# A helical minibinder against a Chloroflexota response regulatory domain

The binder covered a surface made of a helix near the target's N-terminus, the start of a later helix and the loops beside them. Nonpolar side chains filled the middle of this patch, and polar and charged groups lined its rim. The target was a response regulatory domain-containing protein from unclassified Chloroflexota. None of these binders was made or assayed; all structures and binding effects were predicted.

Target sequence: MIKLMIADDDAKVRSAINLLLDQDRACWQVIAEVRNVNELFLMVEQENPQLLLLDWELPEECCGDKRPPYFCLKDRIHHLREINPNLYIIVLSSKPQVKSEAMEAGANSFVSKGDPPEIFLNALYTICEKPSEYLIGPSKKKSAYGNFAPILL

Starting binder, 91 residues: GEEEEDASVYRFLFQLIAAALRIKLEKLKKSGDSEKNAEALKQIKKQLEELMALANDYYESGGDGDGDDEAHDEEFDSLARKIMYQLGIIR

Here is the predicted structure of the unmutated complex.
Amino acid sequence: MIKLMIADDDAKVRSAINLLLDQDRACWQVIAEVRNVNELFLMVEQENPQLLLLDWELPEECCGDKRPPYFCLKDRIHHLREINPNLYIIVLSSKPQVKSEAMEAGANSFVSKGDPPEIFLNALYTICEKPSEYLIGPSKKKSAYGNFAPILL
Amino acid sequence: GEEEEDASVYRFLFQLIAAALRIKLEKLKKSGDSEKNAEALKQIKKQLEELMALANDYYESGGDGDGDDEAHDEEFDSLARKIMYQLGIIR
Repeated sequence: MIKLMIADDDAKVRSAINLLLDQDRACWQVIAEVRNVNELFLMVEQENPQLLLLDWELPEECCGDKRPPYFCLKDRIHHLREINPNLYIIVLSSKPQVKSEAMEAGANSFVSKGDPPEIFLNALYTICEKPSEYLIGPSKKKSAYGNFAPILL
Repeated sequence: GEEEEDASVYRFLFQLIAAALRIKLEKLKKSGDSEKNAEALKQIKKQLEELMALANDYYESGGDGDGDDEAHDEEFDSLARKIMYQLGIIR
């Protein structure tokens, strides 16, 4: 079973993802769900997940009326890789146009929330079928998207 | 901006729930127990029809931004919980 963490502020999104993942209980174990960046870093260190579903717009709890310019996706992924260098990260976003930025920030894969569900399902199925190809790190295998192998993290 | 993001999130939710129901349907067809499958298939078909009706209501409203969005959220949550309960995913 692959240890998976969900990072998204929307409880409905987390429930729908759990519904989908529960259809393949042999593959997935959801070990934590987090709603903000502080919980994300804490729980990744504590639980050591293999796969992270990371919402692009995950909020910072302590910065409600202040801009958090220091916590863009690139900075978040950089910090996650300091905690767990082998963490496989799928970025989810309602904005399909940010795919290139997400991949340059160090995401292993990207799924738009507006895409057909087959895109998300295929990303999950590919990992479930060959976990050793995706969960060991990019230096030993080609990523599911092939063309992002040069991203160094 | 933010209103486009909300509509995209609801589309994502509907698509994930529909995909989960389709996967469940395919597993029931493979199990070969036609009598239990017939009742389960009827329930899944009804749930898919309810989901599609809710999605059509949501898209027709166009996200007009008043308090009706909270009513749509509660209706969606109720339907999603009902489906998850009937599929045996919660409790």

Helix 1 of the binder made most of the contacts, joined by helix 3 and the C-terminal loop. Every edit was to the binder. Each mutant was built on and compared with the baseline, the best design up to that point.

## The surface around target L19 and Q23

I23F enlarged a helix 1 isoleucine that lay against target Q23. The mutant ranked lower. It could not be placed reliably on the target, so any crowding by the ring remained a guess.

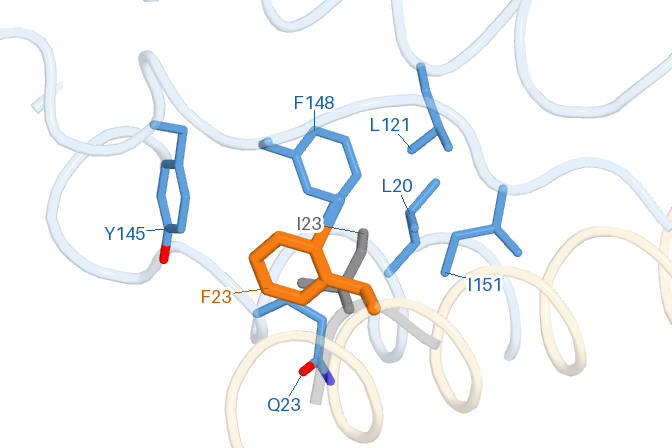
I23F near target L20 and Q23, with the old side chain in gray, the new one in orange and target residues in blue. Each close-up shows one of several predicted models, with close polar atoms joined by dashes; the text goes by what most predictions agree on, which may be fewer bonds.

I89M changed a C-terminal loop residue that rested on target L19 and D22. Predicted binding was essentially unchanged, and the edit was not kept. Methionine held both contacts and reached target N18, while binder D77 formed a salt bridge with target K12. The site appeared to accept either nonpolar side chain.

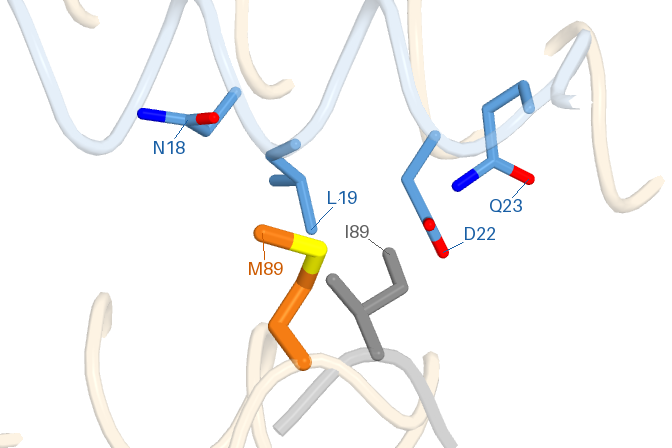
I89M beside target N18, L19 and D22.

In E5D+A20F+K27E+D73S, the old E5 had touched target S94 and sat near the like-charged target E57. Binder A20 had met target L19 and L20, K27 had hydrogen-bonded to the backbone of target Q23, and D73 had no lasting contact. Predicted binding was reduced, with no dependable model of the complex. A ring at position 20 may have been too bulky, though any of the four edits could have contributed.

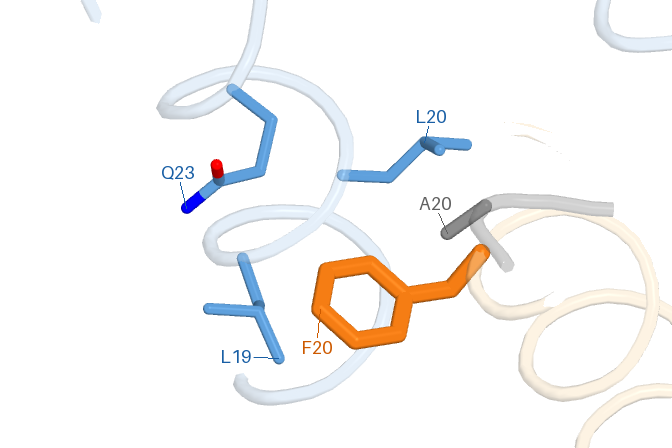
A20F with target L19, L20 and Q23.

A20G+R81E removed the methyl group facing target L19 and L20 and reversed a helix 3 charge that had no stable partner on the target. This mutant was expected to be a stronger binder and became the baseline. G20 only grazed target L19, L20 and Q23, and E81 made no regular contact. Binder I89 gained target S15 and N18, while F76 lost target K12. Glycine may have let the helices settle differently, but neither edit was tried alone.

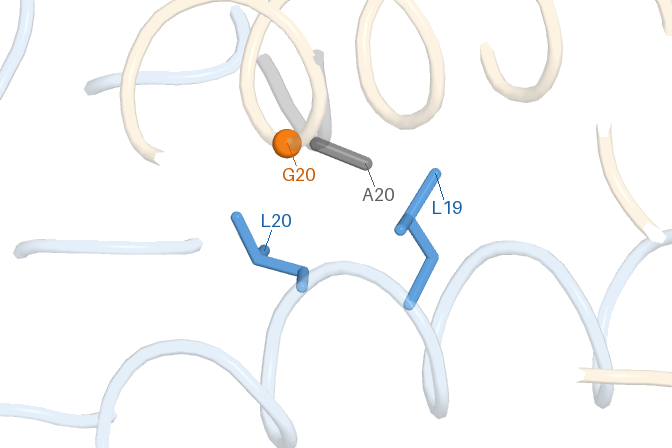
A20G near target L19 and L20, with the old binder overlaid on the new pose.

## The margins of the interface

Y58F took the hydroxyl from a helix 2 tyrosine that stayed clear of the target. The edit was predicted to be harmful. F58 also stayed clear, and binder I89 lost target N18, suggesting an indirect effect through the binder's own packing.

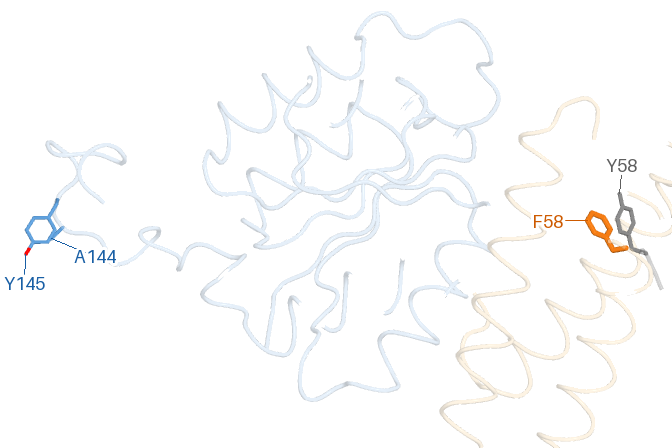
Y58F with target A144 and Y145.

I23V+K30P+Y58D+I90D altered I23, which contacted target Q23, and I90, which brushed target S15, along with two residues lacking steady contacts. Predicted binding was much weaker. No reliable pose emerged. Proline in helix 1 and a charge in place of the helix 2 ring could each have unsettled the fold.

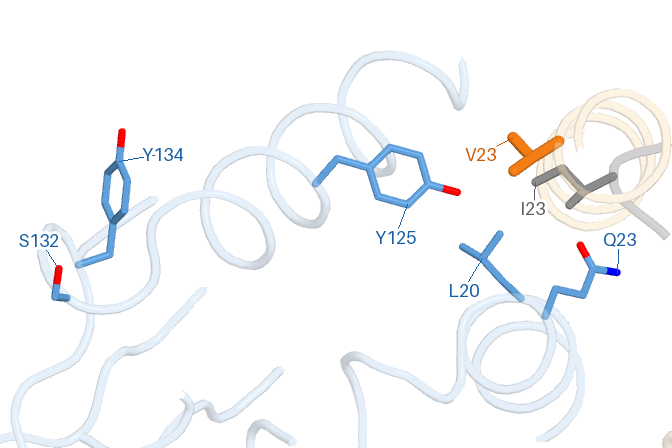
I23V near target L20, Q23 and Y125.

F14L shrank a helix 1 residue with no persistent target contact. The mutant ranked far lower, and its position on the target became uncertain. Interface contacts did not account for this; the ring may have supported the binder's fold.

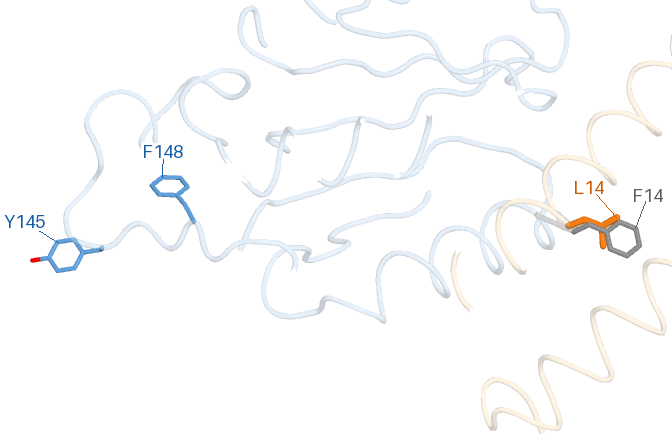
F14L with target Y145 and F148.

E2R reversed a charge in the N-terminal loop, at a residue that did not engage the target. Predicted binding was greatly improved, and the mutant became the baseline. R2 made no steady contact either, so the contacts left the gain unexplained. A longer-range electrostatic effect was one possibility.

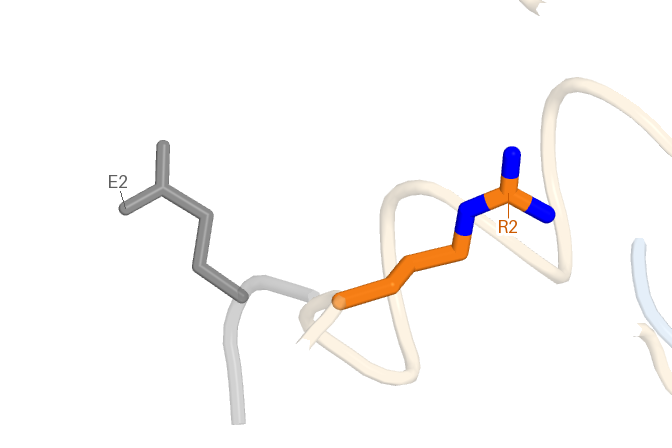
E2R, with the old binder overlaid on the new pose and no target residue near enough to draw.

K27N shortened and neutralized the lysine that hydrogen-bonded to the backbone of target Q23. The result was expected to be a much weaker binder. Asparagine kept that bond, so the contacts offered no explanation. Lysine's charge or reach may have mattered in this baseline.

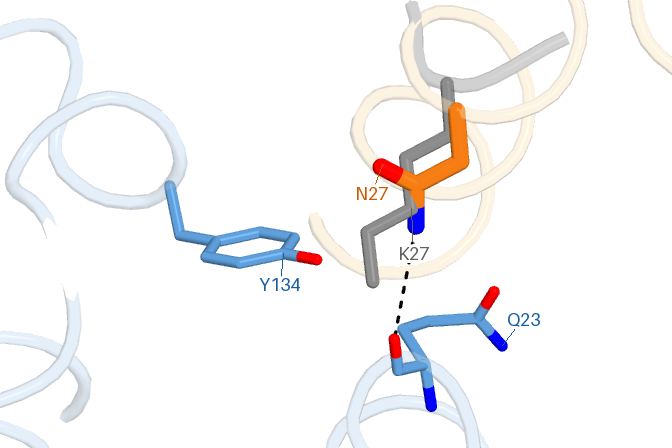
K27N near target Q23 and Y134, with the old binder overlaid on the new pose.

## The nonpolar middle of the patch

V9T+A19M changed two lightly engaged helix 1 residues: V9 skimmed target D10, V13, S94 and K113, and A19 skimmed target L20. Predicted binding was sharply reduced. T9 lost the touch on target S94, while M19 lay against target L20, P117 and L121. Binder M84 traded target L19 for K12. The longer side chain may have displaced helix 3, or threonine may have suited helix 1 poorly.

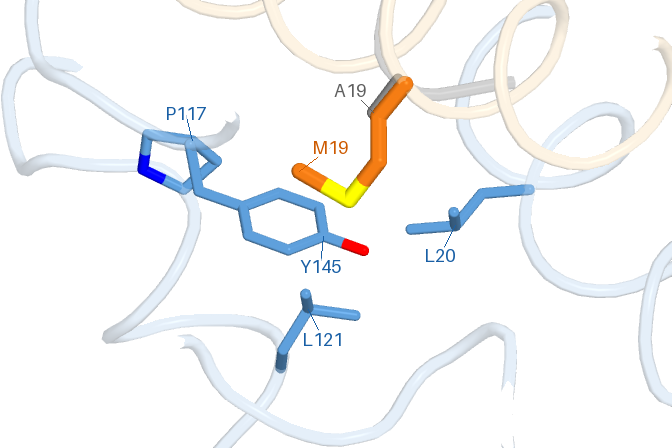
A19M with target L20, P117 and L121, the old binder overlaid on the new pose.

L16Y+I90Y replaced the leucine seated on target A16, I17 and F120 and the loop isoleucine that brushed target S15. The pair ranked far lower. Y16 added target L20 and P117, and Y90 still only brushed S15. Binder F12 reached target I17, A19 reached target P117 and D77 paired with target K12, but M84 lost target L19. Despite the extra contacts, a large ring with a hydroxyl may have fitted this nonpolar site badly.

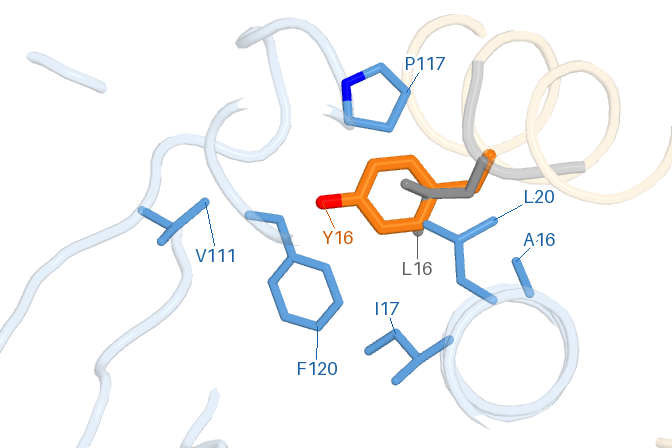
L16Y among target A16, I17, L20, P117 and F120.

Before Y10E+L13Y+I89P+I90Q, binder Y10 had lightly touched target K12, and L13 had rested on target K12 and V13. I89 had covered target S15, N18 and L19, with I90 just reaching S15. Together the edits were predicted to be very harmful. E10 still grazed target K12, Y13 exchanged target V13 for A16, and binder D77 lost target K12. Both loop positions left the target, and this loss of nonpolar cover was one plausible cause.

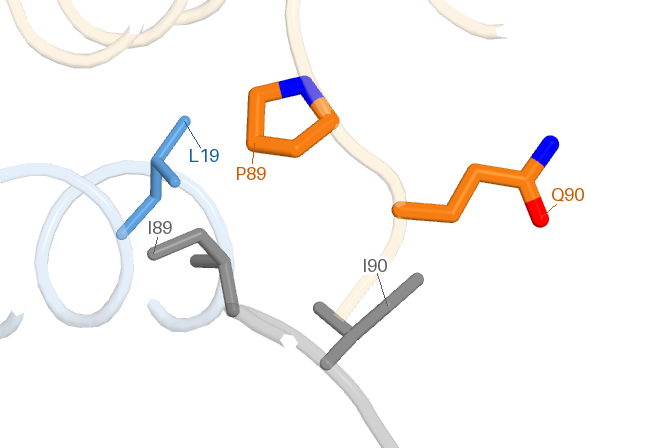
I89P and I90Q near target L19, with the old binder overlaid on the new pose.

R11S+F12W+Q15W+M84N involved R11 at the fringe of target G114, F12 on target V13 and K113, Q15 on target P117, and M84 across target S15, A16 and L19. Predicted binding was much weaker, and the complex could not be modelled with confidence. Two tryptophans may have overfilled the interface, while asparagine probably made a poor substitute for nonpolar methionine.

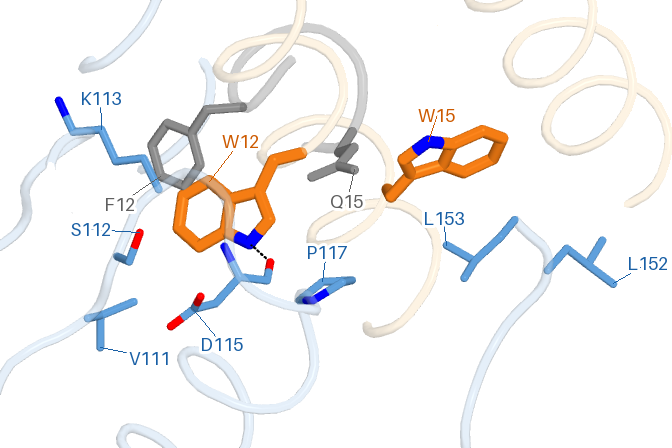
F12W and Q15W near target K113, D115 and P117.

## The target's S94 and K113 loops and the length of helix 1

In E5D+S8R+L13T+G20A, binder E5 had touched target S94 and K95, and S8 had touched target S94. L13 had covered target K12 and V13, and G20 had grazed target L19, L20 and Q23. The mutant ranked far lower. D5 formed a salt bridge with target K95, and R8 hydrogen-bonded to the backbone of target S94 and reached P96 and G114. A20 again met target L19 and L20. However, T13 lost target V13, binder D77 lost target K12, and M84 lost target S15 and A16. Poorer central packing may have outweighed the new polar bonds.

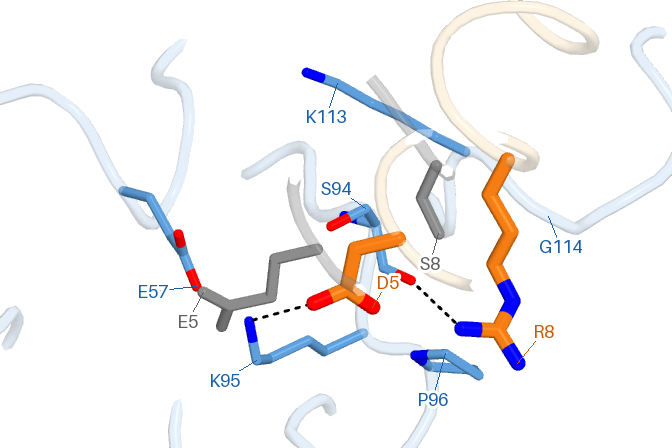
S8R and E5D with target E57, S94, K95, P96 and G114.

E5M put a neutral side chain in place of the glutamate lying against target S94 and K95. Predicted binding was greatly reduced. Methionine held neither contact, suggesting that an acidic group helped keep this end of helix 1 beside the target's lysine.

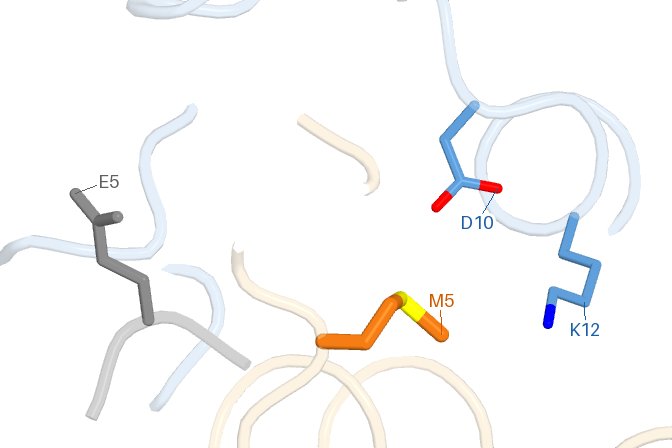
E5M with target D10 and K12, the old binder overlaid on the new pose.

I17V+L21A trimmed binder I17, which contacted target L19, and L21, which had no regular target contact. The mutant was expected to be a far weaker binder. With no trustworthy pose, lost packing at the interface could not be told apart from lost packing within the binder.

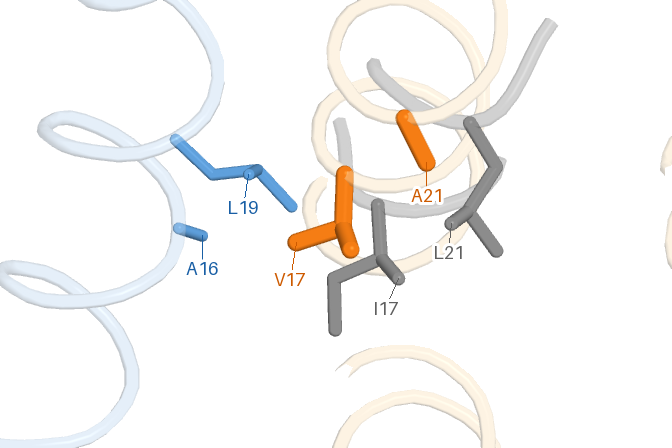
I17V and L21A near target A16 and L19.

S8R+I23F+K27N+L87M changed S8 on target S94, I23 on target Q23, K27 with its bond to that glutamine's backbone, and L87 on target L19. Predicted binding was stronger, and all four edits entered the baseline. F23, N27 and M87 kept their predecessors' contacts. R8 lay against target S94 and P96, hydrogen-bonded to S112 and the K113 backbone, and formed a salt bridge with D115. Binder Y10 gained a hydrogen bond to target K12, Q15 gained one to the target D115 backbone, and D77 formed a salt bridge with target K12.

Arginine's reach and multiple donors suited those loops, but no mutant isolated it, and it had also appeared in a much lower-ranked combination. I23F and K27N had each ranked lower alone on earlier baselines, so their effects probably depended on the surrounding sequence.

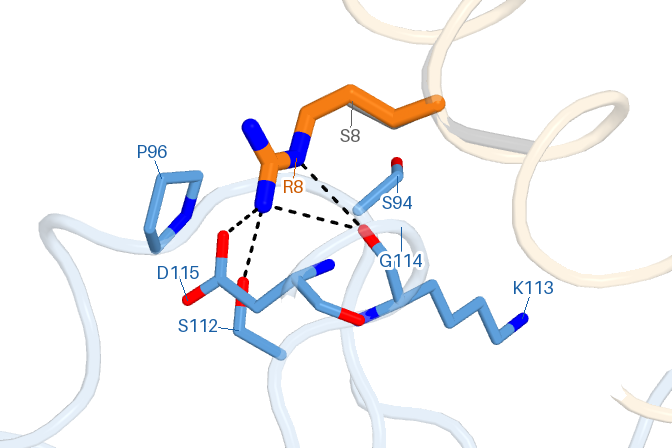
S8R among target S94, P96, S112, K113 and D115.

L16I moved the branch point of the leucine on target A16, I17 and F120. The edit was predicted to be harmful and was dropped. I16 exchanged target I17 for L20, while binder F12 picked up target I17 and binder I17 picked up target A16. R8 lost its bonds to target S112, K113 and D115, gaining one to the S94 backbone. The altered shape may have shifted helix 1 enough to break that network.

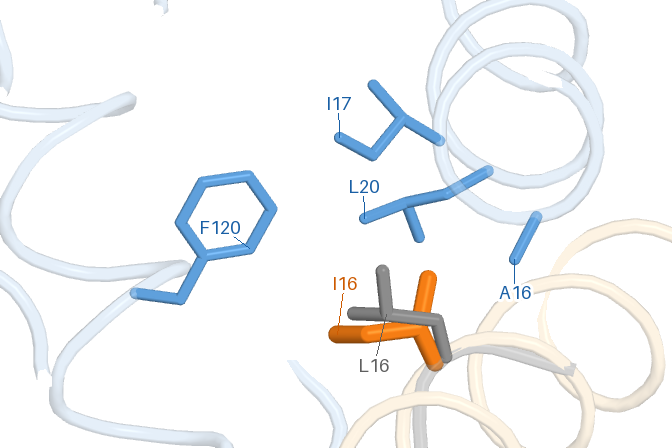
L16I with target A16, I17, L20 and F120, the old binder overlaid on the new pose.

## The whole interface

The best design carried E2R+S8R+A20G+I23F+K27N+R81E+L87M. It ranked far higher than the start, and its interface was predicted with confidence.

Final binder: GREEEDARVYRFLFQLIAAGLRFKLENLKKSGDSEKNAEALKQIKKQLEELMALANDYYESGGDGDGDDEAHDEEFDSLAEKIMYQMGIIR

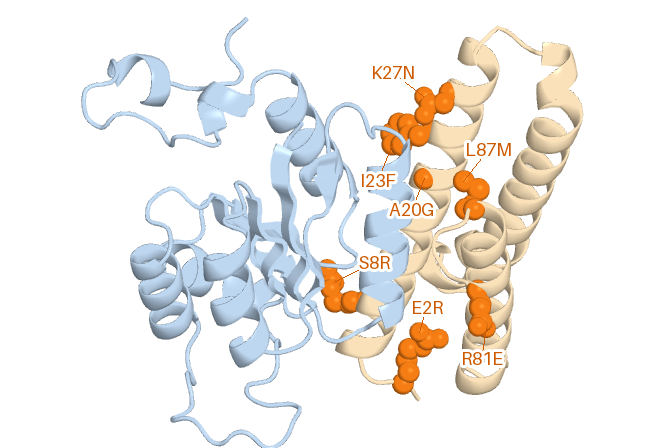
The final complex, with the target in pale blue, the binder in pale orange and side chains that differ from the start as orange spheres.

## What the target wanted from a binder

The predictions favored a closely fitted nonpolar center. Binder F12 and L13 covered target V13, and L16 sat on target A16, I17 and F120, where leucine ranked above isoleucine. Binder I17, M84, M87 and I89 surrounded target L19, and methionine had served about as well at position 89. Glycine at position 20 was favored, though only tested alongside another edit.

At the rim, the favored design placed acidic E5 beside target K95 and long, basic R8 toward target S112, K113 and D115. Binder R11 and Q15 bonded to the backbone of the same loop, Y10 and D77 engaged target K12, and F23 and N27 met target Q23. Away from direct contact, the predictions preferred arginine at binder position 2, phenylalanine at 14 and tyrosine at 58.

Changes to avoid were methionine at position 5 and, less certainly because they came in combinations, bulkier residues at 12, 13, 15, 16, 19 or 20, smaller ones at 13 or 17, and loss of the nonpolar contacts at 84 and 89. Extra contacts alone were a poor guide to predicted binding.